Minibinder substitutions against GreA

The target is transcription elongation factor GreA from Phytoplasma.

Target sequence: MTKKFFELTESGLQKLKKELDDLKNIKRVENLEVLKRSREYGDLSENAEYSSARDEQFLIETRIAKIQNILKNVKIIKNLNENKNVNIGKKVSLRFLNNMEEKVLYLVGFLEADPFVNKISIDSPLGQSILGHNKGDIISVKTETGKTFKVEILKIE

Starting binder: QKLSKADKKLRKALIKGGEELLAEMEKVDVNPALAKSLKKVIKKHKKYDEAGDEEKVPFSKEDLDKLIDLQVEAAKTILEERKKQ

Here is the predicted structure of the unmutated complex.
Amino acid sequence: MTKKFFELTESGLQKLKKELDDLKNIKRVENLEVLKRSREYGDLSENAEYSSARDEQFLIETRIAKIQNILKNVKIIKNLNENKNVNIGKKVSLRFLNNMEEKVLYLVGFLEADPFVNKISIDSPLGQSILGHNKGDIISVKTETGKTFKVEILKIE
Amino acid sequence: QKLSKADKKLRKALIKGGEELLAEMEKVDVNPALAKSLKKVIKKHKKYDEAGDEEKVPFSKEDLDKLIDLQVEAAKTILEERKKQ
Repeated sequence: MTKKFFELTESGLQKLKKELDDLKNIKRVENLEVLKRSREYGDLSENAEYSSARDEQFLIETRIAKIQNILKNVKIIKNLNENKNVNIGKKVSLRFLNNMEEKVLYLVGFLEADPFVNKISIDSPLGQSILGHNKGDIISVKTETGKTFKVEILKIE
Repeated sequence: QKLSKADKKLRKALIKGGEELLAEMEKVDVNPALAKSLKKVIKKHKKYDEAGDEEKVPFSKEDLDKLIDLQVEAAKTILEERKKQ
């Protein structure tokens, strides 16, 4: 198990805390009730409600654990003087310096990550690398395969 | 009946979540009997998970149901206590 430090603004921290509370106090409780009720009916091997609730419970508990790990390893970024920095909820325009390609990405919390629509999680190599940085910064990003590339932050919205 | 692979995955998730719920139950300290019951059942399930569970100590859906029931009760207890604040 590898510890990592997560750099967040105060706003990003509060968003994660709110998401954690929603999971623990609302979603977990609701889904546990569905699990309990769905086991009272019929053949569970063909019970779509049970199967869905089972899978959802795994996702809920995994999300809770990951958010708690982030919150235990958080480092608050306070450099808000001149520029908005990269943080959860920001739309970030990047230039990939290897091919000069420009892309727009949304930096989101773990629960909002969606690989099909350019929503990258704070946990991803790119997300971790750019978090807390400012417009104009050039950042080296190391992939999971060990390759590196550089990106330039063009705009933070 | 023995647990499917998916049910074993659920068990691992519930053990992890159960440990978090137990810690919170101990903080609020409003139902120590429930906290003790949850702790005992979590400990039992952790032993099954470590032992490779199909050889010496059978694991059943009834055991999983008990874990689910205790977690529902714990989660509701914590939620009710937080609403009083």

All structures, and all gains, losses or ties in binding, are computed rather than measured.

1. Val72Phe/Arg82Trp. On binder helix 3, Val72 rests against target Leu32, while Arg82 hydrogen-bonds to target Asn25 near the like-charged Lys24. Predicted affinity is lower than for the starting design, which is kept. Phe72 spreads across target Leu32, Glu33 and Lys36, and Trp82 touches Asn25 without the hydrogen bond. Binder Lys76 also loses its salt bridge to target Glu33, so the added aromatic surface may not repay the lost polar contacts.

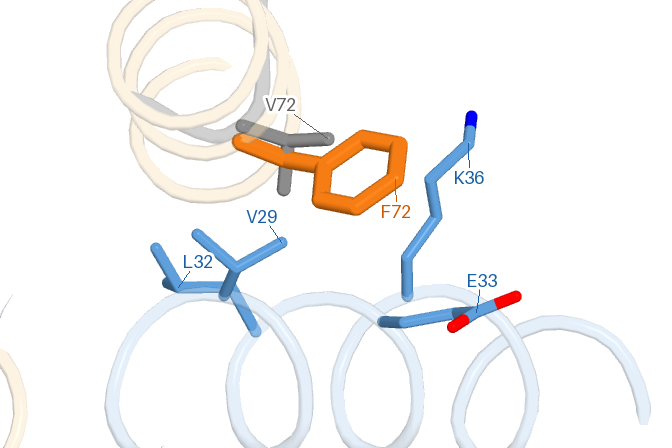
Val72Phe beside target Val29, Leu32, Glu33 and Lys36, with the old side chain gray, the new one orange and target residues blue. Dashes in these pictures mark polar contacts in a single prediction; some don't hold up in repeat predictions, and the text doesn't count them.

2. Leu21Met/Gln71Ser. Leu21 on helix 1 lies against target Arg28, and Gln71 on helix 3 grazes target Leu32. The pair is predicted to strengthen binding, making this mutant the best design so far. Met21 keeps the Arg28 contact and Ser71 settles against Leu32. Binder Asp65 and Asp69 gain a backbone hydrogen bond and a salt bridge, respectively, with target Arg39, and Val72 reaches target Lys36. The smaller serine may let helix 3 sit closer, though either substitution could be responsible.

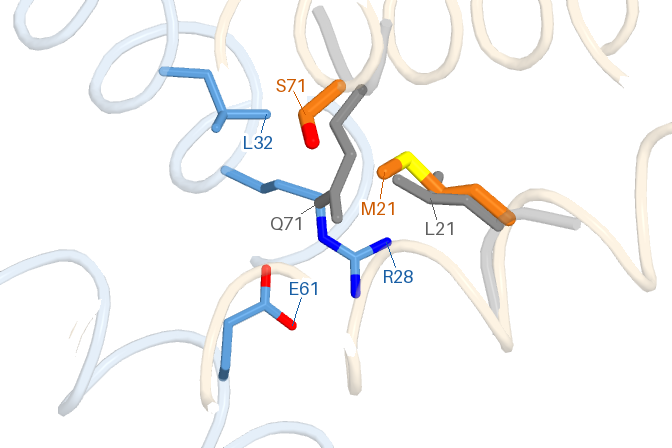
Leu21Met/Gln71Ser with target Arg28, Leu32 and Glu61.

3. Asp7Gly/Glu20Leu. On helix 1, Asp7 hydrogen-bonds to target Tyr50 and forms a salt bridge with Arg54. Binder Glu20 pairs with target Lys24 and Arg28 and hydrogen-bonds to Gln68. The mutant is predicted to bind far worse and is dropped. It cannot be placed reliably on the target, plausibly because helix 1 loses acidic anchors at two separate basic patches.

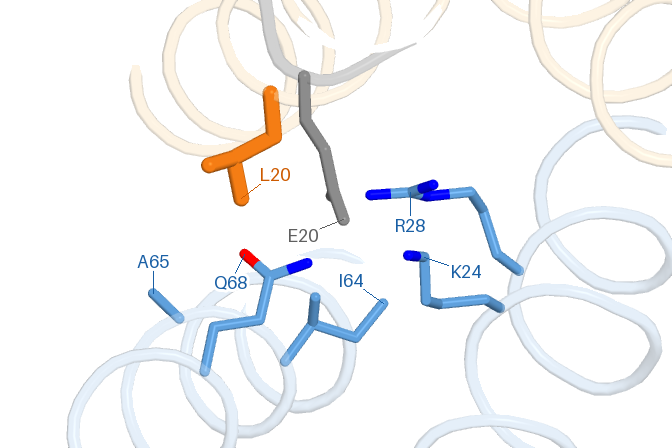
Glu20Leu with target Lys24, Arg28 and Gln68.

4. Ala13Ile/Glu24Phe. On helix 1, Ala13 contacts target Phe58 and Glu61, and Glu24 only brushes target Lys24. Predicted affinity is lower, so neither substitution is kept. Ile13 adds contact with target Gln57, while Phe24 finds no lasting partner. On helix 3, polar links to target Arg39 and Asn25 disappear, suggesting that bulk on one helix disturbs the seating of the other.

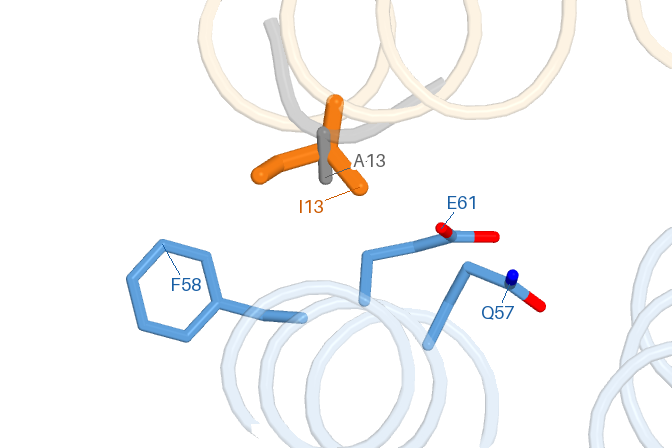
Ala13Ile with target Gln57, Phe58 and Glu61.

5. Asp7Glu/Gly17Tyr/Asp65Gln/Ala75Val. Asp7 engages target Tyr50 and Arg54, and Asp65 meets target Arg39. Gly17 skims target Arg28 and Glu61, as Ala75 does target Val29 and Leu32. The set is predicted to weaken binding greatly and is discarded. No dependable bound arrangement emerges, so contacts cannot identify the cause. Glutamate preserves the charge at position 7, but its extra length, or crowding at 17 or 75, could spoil the fit.

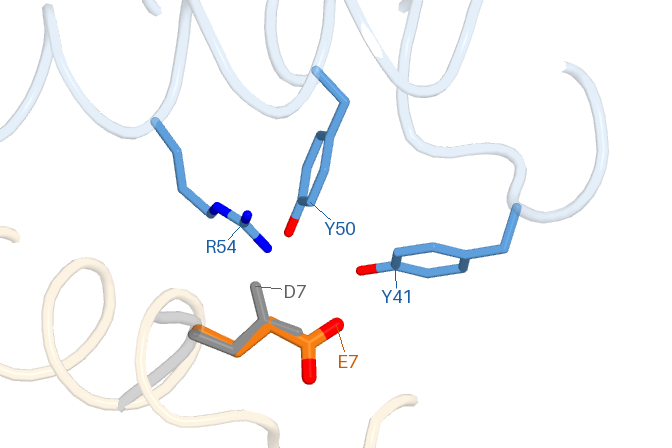
Asp7Glu laid onto the earlier design's pose, with target Tyr41, Tyr50 and Arg54.

6. Ser4Tyr/Asp7Phe/Asp65Leu/Ala75Ile. Loop residue Ser4 lightly touches target Arg54, the salt-bridge partner of Asp7. Asp65 sits against target Arg39, and Ala75 just reaches target Val29 and Leu32. Predicted affinity is far lower, and the best design so far stands. The binder's placement is again uncertain. Replacing acids with hydrophobic side chains probably suits these arginines poorly.

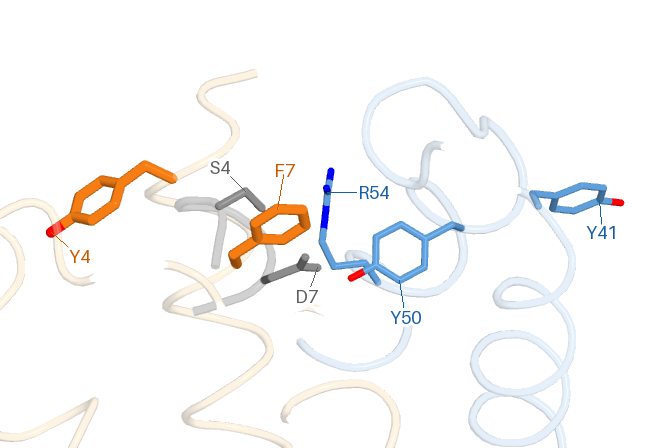
Ser4Tyr/Asp7Phe with target Tyr41, Tyr50 and Arg54.

7. Ala6Asp/Glu20Arg/Glu73Tyr/Leu79Phe. Ala6 contacts target Arg54, and Glu20 engages target Lys24, Arg28 and Gln68. On helix 3, Glu73 grazes target Lys36 and Leu79 rests on target Asn25. This mutant is predicted to bind much worse and is set aside. Asp6 gains a salt bridge to Arg54 while Asp7 loses its own. Arg20 pairs with target Glu61 but lies near the positive Arg28. Tyr73 has no stable contact, and Phe79 stays on Asn25. Charge repulsion and the loss of the original salt bridges likely outweigh the new pairings.

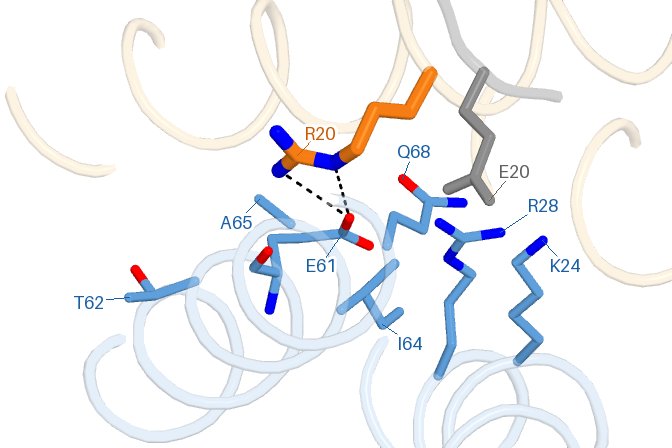
Glu20Arg with target Lys24, Arg28, Glu61 and Gln68.

8. Asp7Ile/Gly17Asp. Asp7 bonds to target Tyr50 and Arg54, while Gly17 sits at the edge of target Arg28 and Glu61. Predicted affinity is much lower, and both substitutions are left behind. No trustworthy complex is obtained. Isoleucine can make neither of Asp7's polar bonds, and an acid at 17 may be repelled by Glu61.

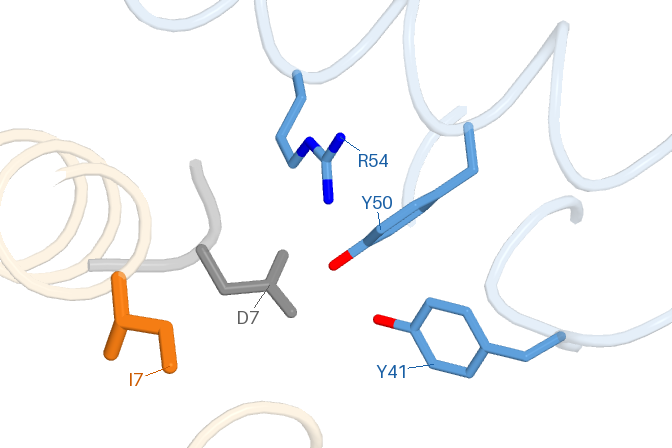
Asp7Ile laid onto the earlier design's pose, with target Tyr41, Tyr50 and Arg54.

9. Lys61Asp/Ile68Leu/Glu73Gln/Arg82His. Along helix 3, Lys61 brushes target Tyr50, Ile68 contacts target Leu35 and Lys36, and Glu73 skims that lysine. Arg82 bonds to target Asn25 near Lys24. Predicted affinity is higher, and all four substitutions join the best design so far. Asp61 forms a salt bridge with target Arg39, which also gains one from binder Asp7 and packing from binder Leu64 and Leu68. His82 hydrogen-bonds to target Asp21 and still touches Asn25, while Gln73 has no steady partner. Enclosing Arg39 and easing repulsion near Lys24 could both help, but their contributions are not separated.

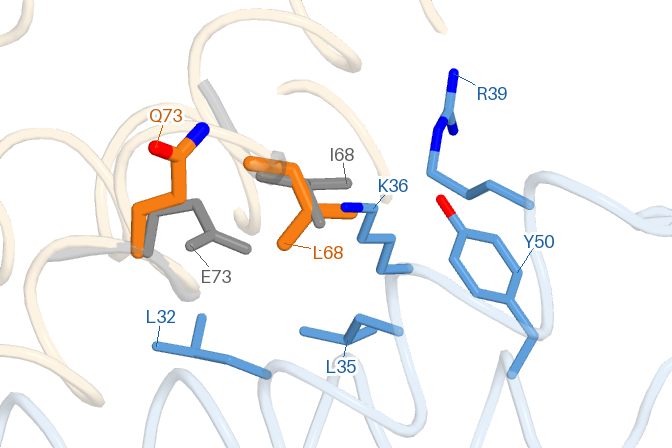
Ile68Leu/Glu73Gln with target Leu35, Lys36 and Arg39.

10. Ala13Thr/Glu24Asp. Ala13 now rests on target Gln57, and Glu24 forms a salt bridge with target Lys24. Predicted affinity is about the same, so the mutant is not adopted. Thr13 hydrogen-bonds to Gln57 and touches target Phe58, and Asp24 keeps the bridge. Binder Leu14 loses its Gln57 contact, perhaps offsetting the gains.

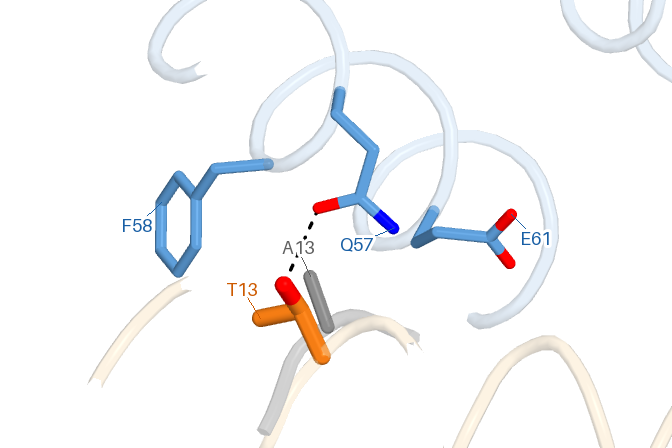
Ala13Thr with target Gln57, Phe58 and Glu61.

11. Asp7Asn/Glu20Asp/Glu24Gly/Ala75Leu. Asp7 links target Arg39, Arg54 and Tyr50. Glu20 engages target Lys24, Arg28 and Gln68, Glu24 shares Lys24, and Ala75 contacts target Val29. These substitutions are predicted to weaken binding sharply and are dropped. Asn7 retains the Tyr50 hydrogen bond but neither salt bridge, and Gly24 loses Lys24. Asp20 keeps its polar bonds. Leu75 adds Arg28 contact, while binder Ser71 leaves target Leu32. Lost negative charge is a likely cause, possibly compounded by a shift of helix 3.

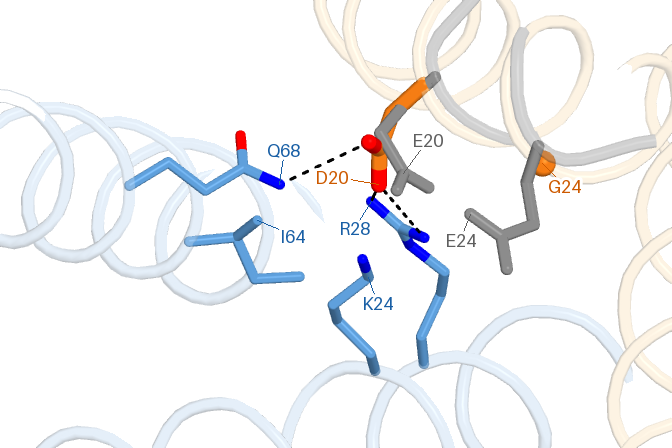
Glu20Asp/Glu24Gly with target Lys24, Arg28 and Gln68, the old binder laid onto the new pose.

12. Lys9Arg/Glu24Ala/Leu64Ala/Lys76Gly. Lys9 on helix 1 lies against target Phe58, and Leu64 against target Arg39. Glu24 and Lys76 form salt bridges with target Lys24 and Glu33, respectively. Predicted to bind far worse, the mutant is not kept. Arg9 stays on Phe58, but both bridges vanish and Ala64 scarcely reaches Arg39. Binder Asp7 loses target Arg39 and Tyr50, and binder Leu10 loses target Leu35. Trimming these side chains seems to loosen the wider interface, and glycine may also destabilize helix 3.

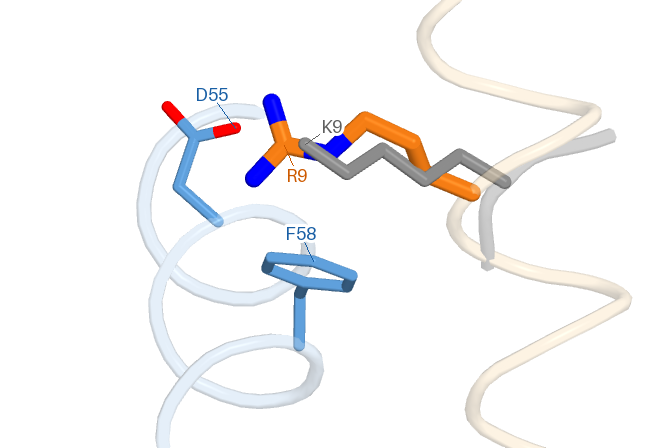
Lys9Arg with target Asp55 and Phe58.

13. Glu24Asp/Val28Leu. Glu24 pairs with target Lys24, while Val28, further along helix 1, has no regular target contact. Predicted binding is essentially unchanged, and the best design so far stays. Asp24 preserves the salt bridge and Leu28 remains unengaged, suggesting that either acid serves at 24.

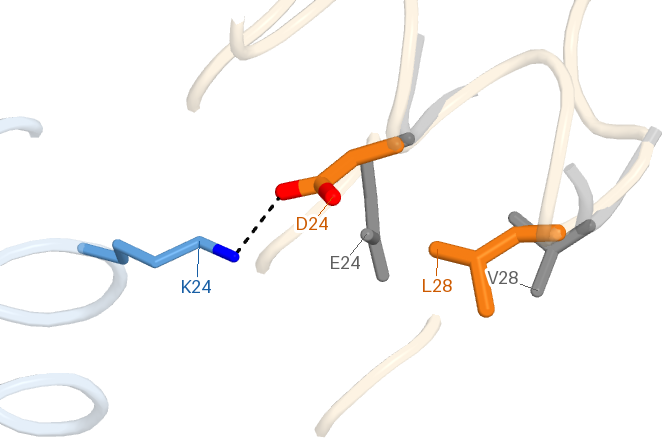
Glu24Asp/Val28Leu with target Lys24.

14. Glu20Asp/Phe59Gly. Glu20 bonds to target Lys24, Arg28 and Gln68, whereas loop residue Phe59 has no steady target partner. Predicted affinity holds roughly level, and neither substitution is carried forward. Asp20 keeps the polar bonds, giving up only packing against Gln68, and Gly59 remains unengaged. The shorter acid is thus unlikely to explain mutant 11 by itself.

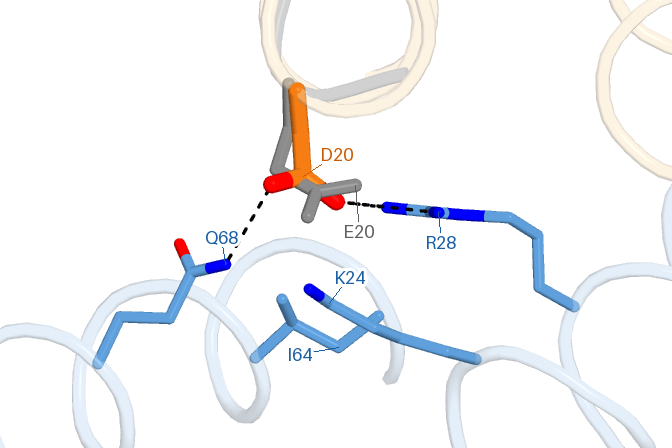
Glu20Asp with target Lys24, Arg28, Ile64 and Gln68.

15. Asp61Asn/His82Gly. Asp61 pairs with target Arg39, and His82 contacts target Asp21 and Asn25. The mutant is predicted to bind about as well as the best design so far, which is retained. Asn61 hydrogen-bonds to Arg39, while Gly82 makes no lasting contact. Neither the acid nor the histidine appears essential, so mutant 9 may owe more to removing positive charges or to its other substitutions.

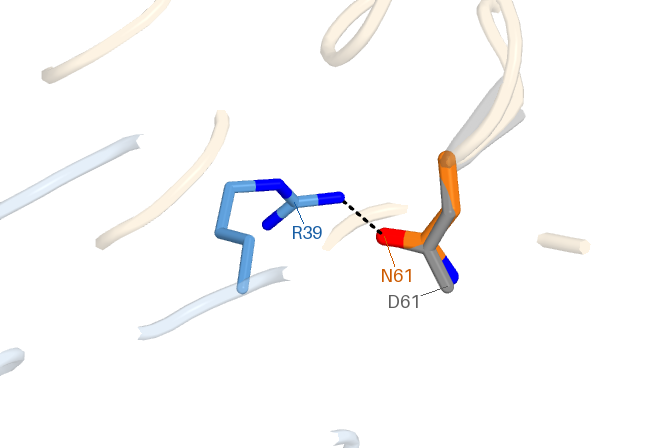
Asp61Asn with target Arg39.

The best design overall is mutant 9, carrying Leu21Met/Lys61Asp/Ile68Leu/Gln71Ser/Glu73Gln/Arg82His. Its predicted affinity is far higher than the starting design's, and its interface is modelled with confidence.

Final binder: QKLSKADKKLRKALIKGGEEMLAEMEKVDVNPALAKSLKKVIKKHKKYDEAGDEEKVPFSDEDLDKLLDLSVQAAKTILEEHKKQ

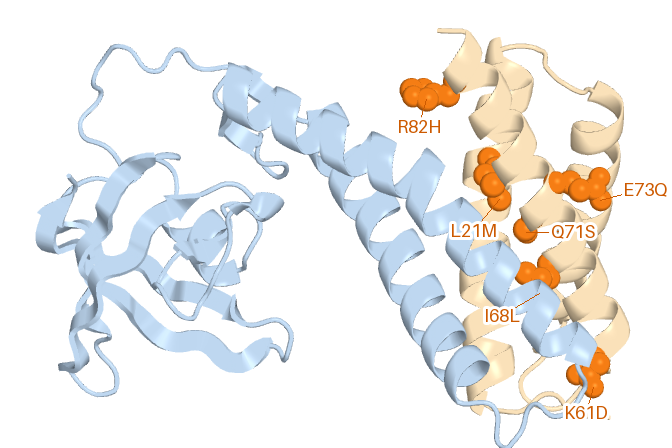
The final complex, with the target pale blue, the binder pale orange and side chains that differ from the start as orange spheres.

The predictions favor a binder that presents acids to this target's basic residues. On helix 1, that means aspartate at 7 for target Arg39, Arg54 and Tyr50, either acid at 20 for target Lys24 and Arg28, and either acid at 24 for Lys24. Every mutant replacing Asp7 is predicted to bind far worse, although each carries other substitutions too. Binder Leu10 supplies hydrophobic packing against target Leu35 and Tyr50, as Met21 does against target Arg28.

On helix 3, the favored design surrounds target Arg39 with Leu64, Leu68, Asp65 and aspartate or asparagine at 61. Compact Ser71, Val72 and Ala75 fit the patch around target Val29 and Leu32, while binder Asp69 and Lys76 pair with target Lys36 and Glu33, respectively. Judging from combined substitutions, the predictions disfavor positive charge at binder positions 20, 61 and 82, bulky side chains at 13, 72 and 75, and trimming those at 24, 64 and 76.